Student: The target is the bacterial toxin YoeB: MISFRERAWDDYLFWQQTNKAIHKRINLLIKDIQRNPFEGIGKPEPLKYEFSGFWSRRIDDEHRLVYTFIDDNLIIVQCRYHY

The starting binder is a nanobody: EVQLLESGGGEVQPGGSLRLSCAASGFTISSRPMSWYRQAPGKQREWVSTIFQGDVTDYAESVKGRFTISRDNAKNTLYLQMSSLRAEDTAVYYCATISPDDSVPDFGIKDYWGQGTLVTVKP

Folding the sequences together gives this model.
């Protein structure tokens, strides 16, 4: 199951309305995460310090897809800006 | 309710070893990222290590090669095996995890912490 936290859902809708290329990139990243949670496209890396427990994938130079897995759910917490 | 209880702290000589335990309840430990943090007196809390689903692990540079994070899913318990201990490893060690929580802003994800266990490495 895939869950978007409130900020991530707002980010996702923003891209859907404003930039189709970025929206499509996010969808490709999410599909890849479902196949390969911690390897694959977008330079996956574990986050450290206050963001420990999360991973990121690059959307582009400015934007990151930040996610984690809790109780077998893929949880997207951010997909706009840097963390 | 998520609950975390650390144990296994104590005094040890430099170069010695200790194994910390964190008993978890209210969730399945293998289904969430689990972390260790530490806080020395007068310093900020410092991330030590995290274990993810599929036993993917990550470590702070200061502990790589000396500390090993692991878990026993049958006992729902997280471990930190510490070896080659140094005076700078003296701290209260905390077990931590995350959970969704709609009452917190931004990510809607809340950190849960144990009460900590003290590790003292003698000078």
């Amino acid at each position: 199951m895939i869950s978007f936290r409130e900020r991530a859902w707002d980010d996702y809708l923003f891209w859907q309305q404003t930039n189709k290329a970025i929206h499509k990139r996010i969808n490709l990243l999410i599909k890849d995460i479902q196949r390969n949670p911690f390897e694959g496209i977008g330079k996956p890396e574990p986050l450290k310090y206050e963001f420990s427990g999360f991973w990121s994938r690059r959307i582009d130079d400015e934007h990151r897809l930040v996610y984690t897995f809790i109780d077998d759910n893929l949880i997207i917490v951010q997909c706009r800006y840097h963390y | 309710e998520v609950q975390l209880l650390e144990s296994g702290g104590g005094e040890v000589q430099p170069g010695g070893s200790l194994r910390l335990s964190c008993a978890a309840s209210g969730f399945t430990i293998s289904s969430r990222p689990m972390s260790w943090y530490r806080q020395a007196p007068g310093k900020q809390r410092e991330w030590v290590s995290t274990i993810f689903q599929g036993d993917v692990t990550d470590y702070a540079e200061s502990v790589k090669g000396r500390f090993t994070i692991s878990r026993d899913n049958a006992k729902n318990t997280l471990y930190l095996q510490m070896s080659s201990l140094r005076a700078e490893d003296t701290a209260v060690y905390y077990c931590a995890t995350i959970s969704p929580d709609d009452s917190v802003p931004d990510f809607g994800i809340k950190d849960y912490w144990g009460q900590g266990t003290l590790v003292t490495v003698k000078p």

How does it sit on the toxin?

Tutor: All structures and binding effects here are computed, not measured. Numbering runs sequentially along each chain, without an antibody scheme.

The binder's CDR1 loop meets target I70 and D71. CDR2 covers target F38, P46 and W55, while framework residue W47 lies against target K48, Y49 and S52. CDR3 spreads over a nonpolar patch that includes target F54, I70 and V77, and also reaches target R5. We compare each variant with the best design so far, the template.

Student: I'm thinking about S31T for the binder. Is it worth it?

Tutor: Not for binding; no change is expected. Serine and threonine both hydrogen-bond to target D71 from this CDR1 position, and the backbone pairing persists. Threonine also touches target D72, to no evident benefit, so S31 stays.

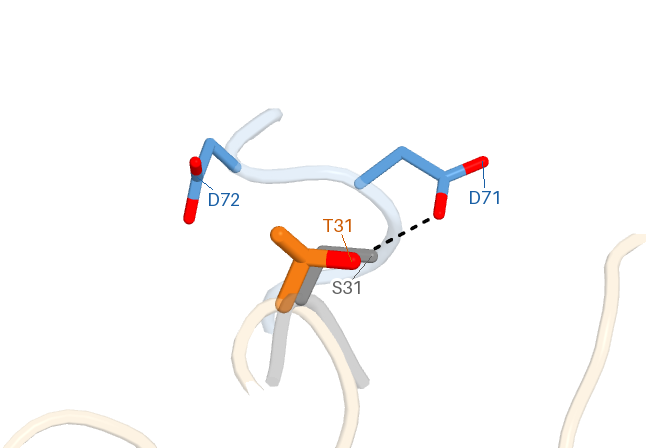
S31T beside target D71 and D72, with the old side chain gray, the new one orange and target residues blue. Dashes in these pictures mark polar contacts in a single prediction; some don't hold up in repeat predictions, and the text doesn't count them.

Student: Hypothetically, would I109Q make binding worse or better?

Tutor: Far worse, by prediction. In CDR3, I109 rests against target R5 and F54, while the glutamine variant has no reliable placement. A polar amide probably suits this nonpolar contact poorly.

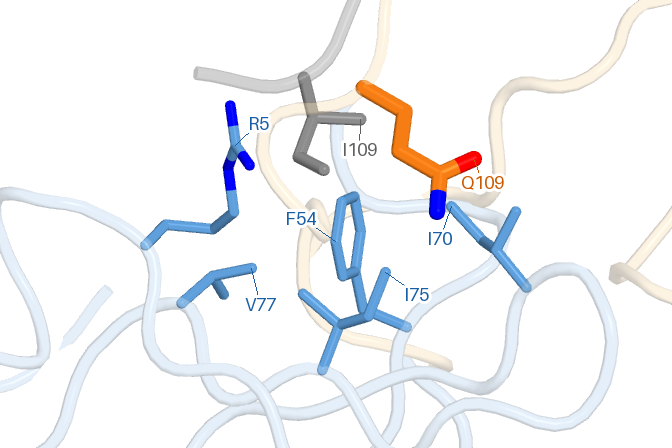
I109Q laid onto the template's pose, with target R5, F54, I70, I75 and V77.

Student: With F52Y, is binding tightened or loosened?

Tutor: Tightened, going by the prediction. The CDR2 ring keeps its contacts with target F38, P46, G53 and W55, and tyrosine adds a hydrogen bond to the target's G53 backbone, plausibly the source of the gain. Elsewhere, binder F107 picks up target V66, and binder S35 loses its hydrogen bond to target S52. The template now carries Y52.

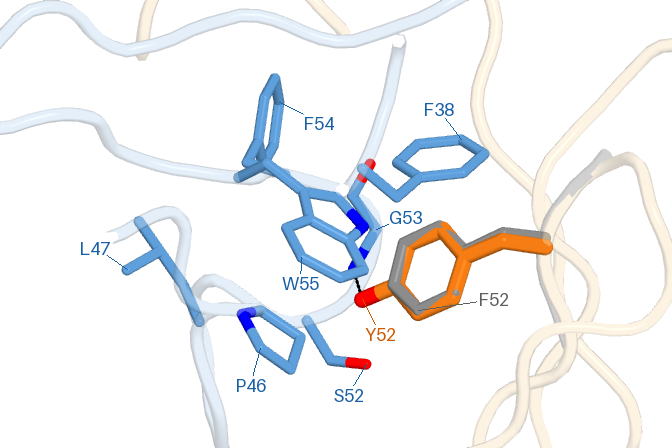
F52Y among target F38, P46, G53 and W55.

Student: Describe the change in predicted affinity from D58Y.

Tutor: Predicted affinity falls. D58 in CDR2 forms a salt bridge with target K48. Tyrosine trades that for contact with target P46 and W55, and binder F107 loses target V66. The added packing apparently cannot replace the charge pair, so D58 stays.

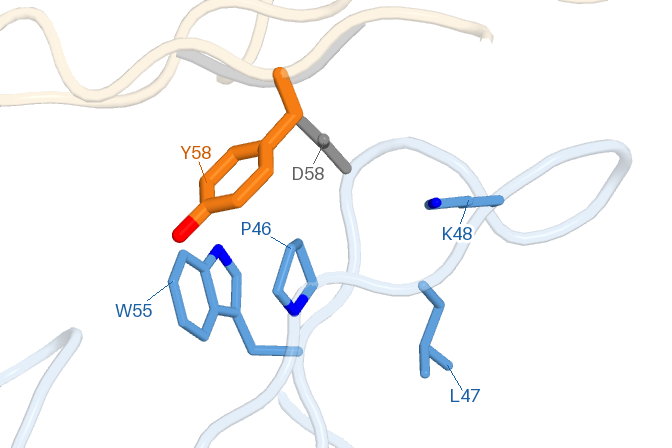
D58Y near target P46, L47, K48 and W55.

Student: Would R32Y be worth making?

Tutor: Probably not; binding is predicted to fall sharply. R32 in CDR1 lies against target I70 and forms a salt bridge with target D71. Tyrosine lacks the positive charge, which may be why no dependable pose emerges.

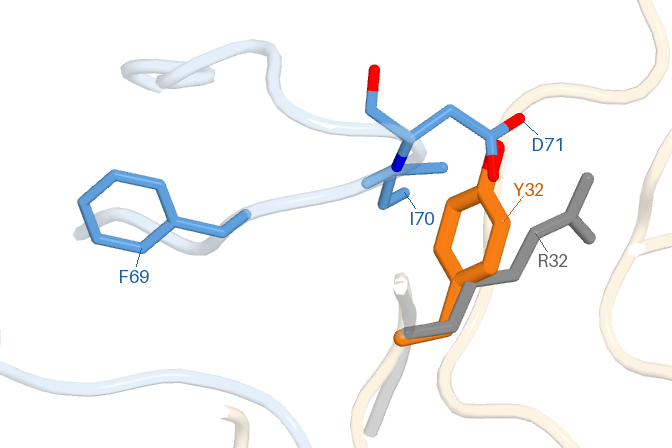
R32Y overlaid on the template's pose, with target F69, I70 and D71.

Student: Would G108L make this a better or worse binder?

Tutor: Much worse, as modelled. The backbone of G108 in CDR3 hydrogen-bonds to target R5, and with leucine the binder's placement becomes uncertain. A side chain may crowd this spot or disfavor a loop shape that glycine allows.

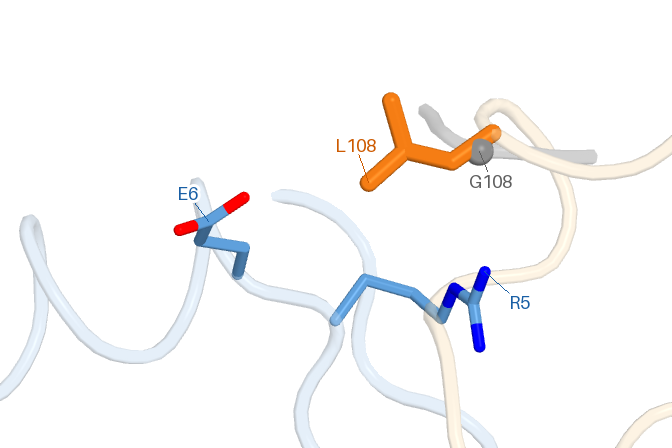
G108L laid onto the template's pose, near target R5 and E6.

Student: Does G108D tighten or loosen binding?

Tutor: It is predicted to loosen it greatly. Aspartate might seem a natural partner for target R5, but no convincing complex replaces the one with glycine's backbone bond. Since leucine also fares badly, I suspect the trouble is having a side chain here.

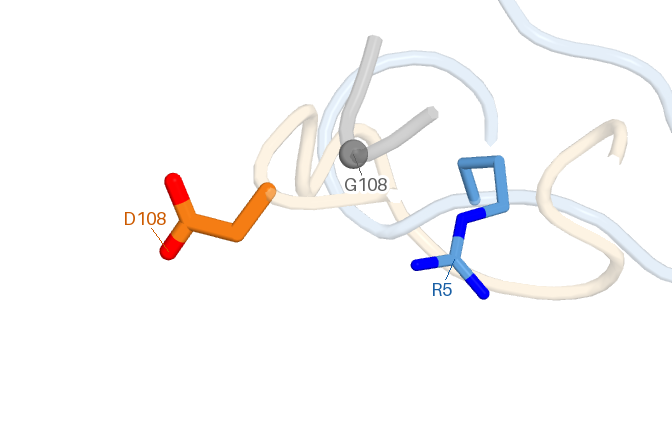
G108D overlaid on the template's pose, beside target R5.

Student: What happens to predicted affinity with R32T?

Tutor: It falls steeply, and the pose is unresolved. Threonine is short and neutral, so it presumably supplies neither arginine's reach along target I70 nor its attraction to target D71.

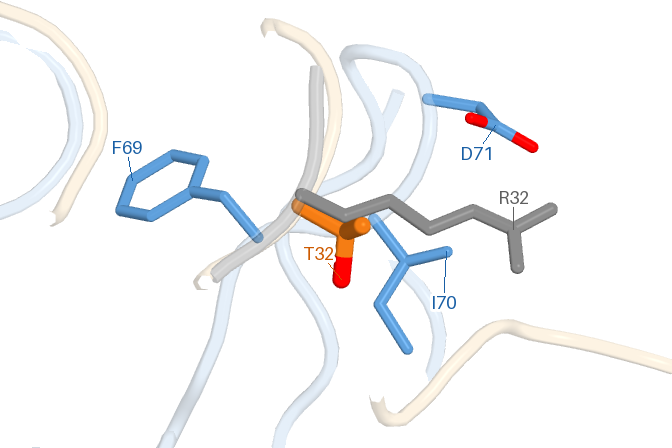
R32T laid onto the template's pose, with target F69, I70 and D71.

Student: I'm considering S99E. Is it worthwhile?

Tutor: Probably, yes. A gain in binding is predicted. Serine and glutamate alike only graze target I70 from this CDR3 position, and binder I98 loses a contact with target G53, so the contacts don't explain the gain. E99 joins Y52 in the template.

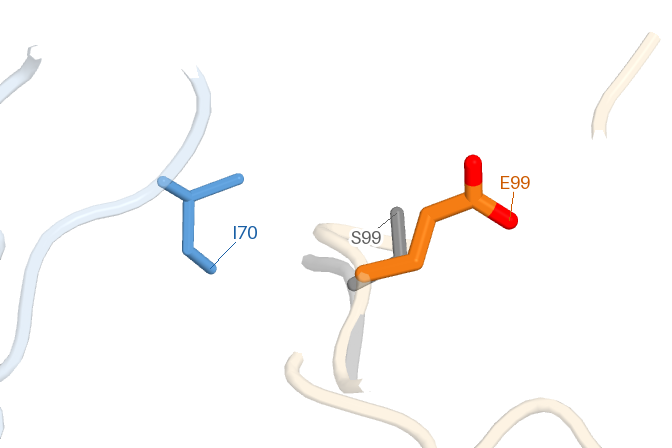
S99E beside target I70.

Student: On this template, would G108D be better or worse?

Tutor: Far worse again, by prediction. Glycine still offers its backbone to target R5, and the aspartate variant still cannot be placed with confidence. E99 seems to make the position no more tolerant.

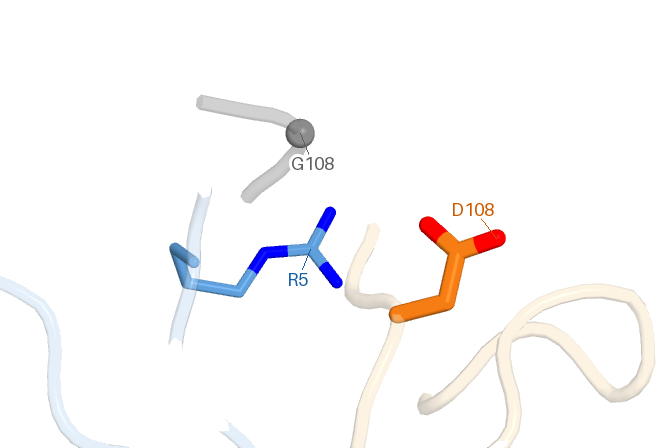
G108D overlaid on the updated template's pose, beside target R5.

Student: With Y52F, is binding tighter or looser?

Tutor: Much looser, as computed. The reversal removes the hydroxyl that can bond to the target's G53 backbone, and no trustworthy pose remains. That supports a role for the bond, though it doesn't explain the size of the drop, since the starting design docks with phenylalanine here. Y52 stays.

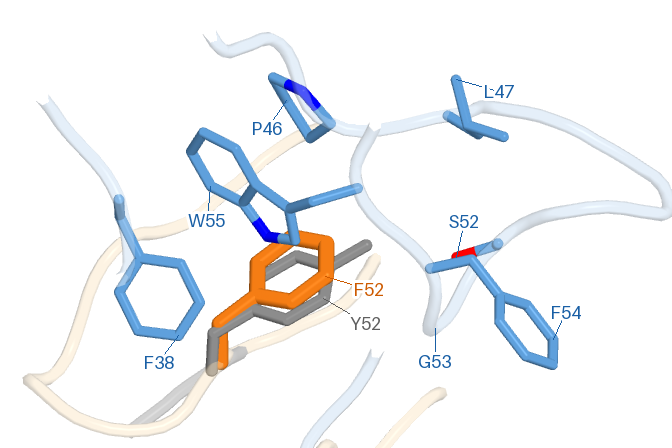
Y52F laid onto the template's pose, among target F38, P46, G53 and W55.

Student: How does predicted affinity respond to R32W?

Tutor: It drops heavily, leaving no clear docking arrangement. Tryptophan has ample surface to offer target I70 but cannot form a salt bridge with target D71. Tyrosine, threonine and tryptophan differ in size and are all neutral, which points to the lost charge.

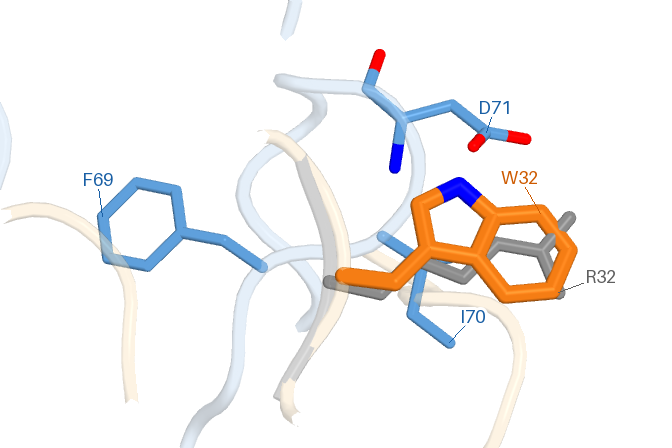
R32W overlaid on the template's pose, with target F69, I70 and D71.

Student: Is F107Q worth a try?

Tutor: Not for binding; little change is expected. In this template's predicted structure, F107 of CDR3 only brushes target R5. Glutamine settles against target V77, while binder Q53 loses a hydrogen bond to the target's F69 backbone. The phenylalanine's contacts shift between designs, suggesting it is no firm anchor, but the template keeps it.

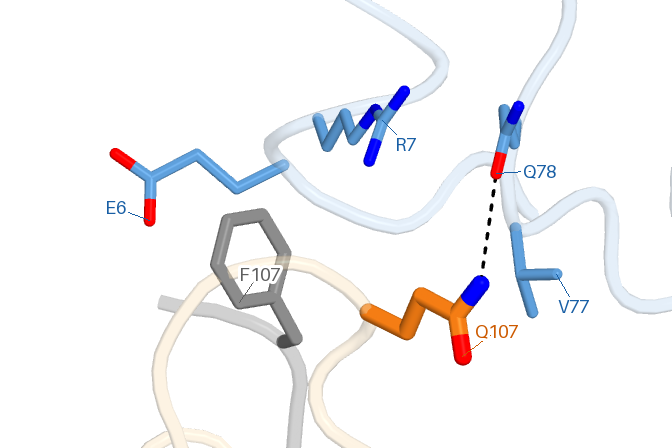
F107Q near target E6, R7, V77 and Q78.

Student: Suppose we make D111T. Is binding worse or better?

Tutor: Better, according to the prediction. Neither residue at this CDR3 position keeps a steady hold on the target, so contacts offer no explanation. An effect on loop shape or charge is possible, but that is conjecture. The template takes T111 alongside Y52 and E99.

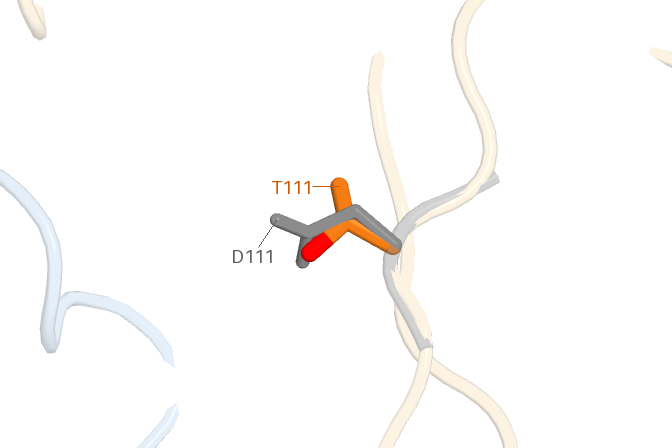
D111T, with no target residue close enough to be drawn.

Student: Is binding tightened or loosened by P100L?

Tutor: Seemingly neither, as modelled. P100 in CDR3 touches target I70, and leucine extends to target R5 and I75 too. Binder F107 gains a backbone hydrogen bond with target R5, but binder E99 comes close to the likewise negative target D71. Repulsion may offset the new contacts. P100 stays.

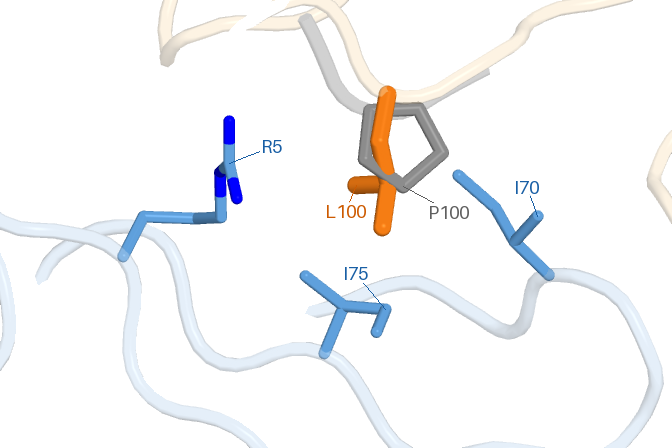
P100L beside target R5, I70 and I75.

Student: Describe what I109L does to predicted affinity.

Tutor: It falls. Both side chains lie against target F54, so the contacts don't distinguish them. Isoleucine branches nearer the backbone, which may fit the surface or support the loop better. Taken with I109Q, this suggests that shape matters as well as nonpolar character, and I109 stays.

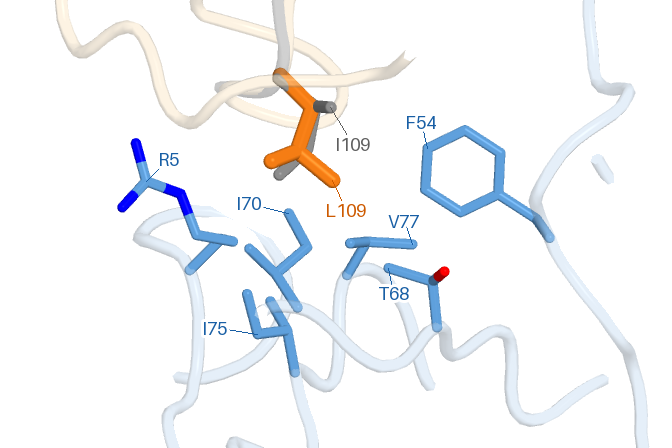
I109L among target R5, F54, T68, I70, I75 and V77.

Student: What about S35G? Is that worth it?

Tutor: Not for binding; it is expected to stay about level. S35 in CDR1 makes only glancing contact with target S52 in this template, and glycine makes no lasting contact. There is apparently little to lose, and the template is unchanged.

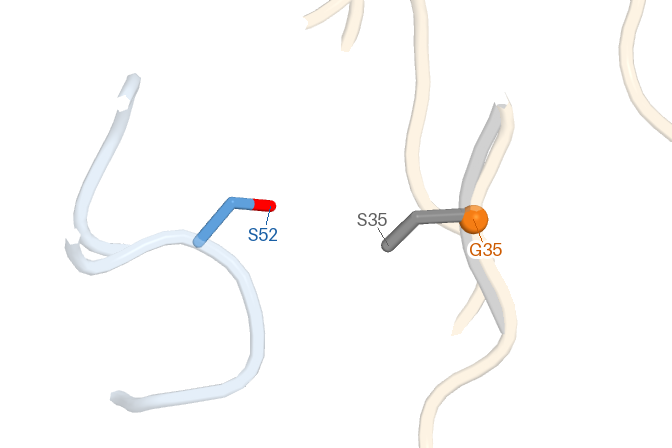
S35G beside target S52.

Student: Which design ranks highest overall?

Tutor: The one carrying F52Y+S99E+D111T, which is predicted to bind far better than the start and has a confidently modelled interface. Its sequence is: EVQLLESGGGEVQPGGSLRLSCAASGFTISSRPMSWYRQAPGKQREWVSTIYQGDVTDYAESVKGRFTISRDNAKNTLYLQMSSLRAEDTAVYYCATIEPDDSVPDFGIKTYWGQGTLVTVKP

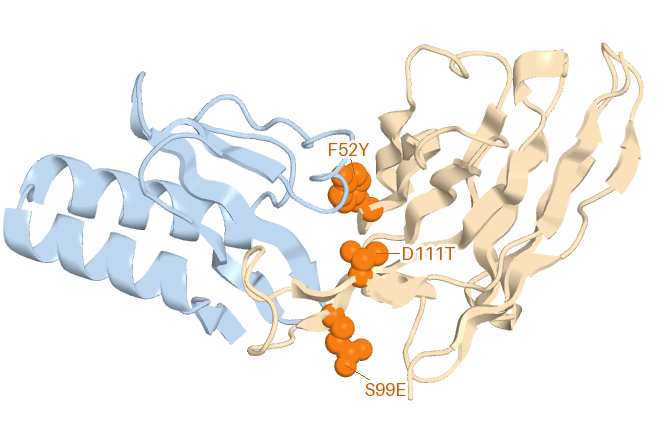
The whole final complex, with the target pale blue, the binder pale orange and the side chains changed by F52Y+S99E+D111T as orange spheres.

Student: So what does this target want from a binder?

Tutor: The predictions favor matched charges around well-fitted nonpolar contacts. Keep binder R32 opposite target D71 and binder D58 opposite target K48. Binder D102 also pairs with target R5, and binder W47 and T50 hydrogen-bond to target S52, though no swap tests those three.

At binder position 52 they favor tyrosine, whose ring covers target F38, P46 and W55 while its hydroxyl can reach the target's backbone. In CDR3 they favor glycine at 108, next to target R5, and isoleucine at 109, against target F54. Binder E99 and T111 are favored too, for reasons the contacts leave open.

Binder positions 31, 35, 100 and 107 tolerate the swaps tried, without a predicted gain even where contacts are added. The changes the predictions argue against are neutral residues at binder positions 32 and 58, removing the hydroxyl at 52, adding a side chain at 108, and making 109 polar or differently branched.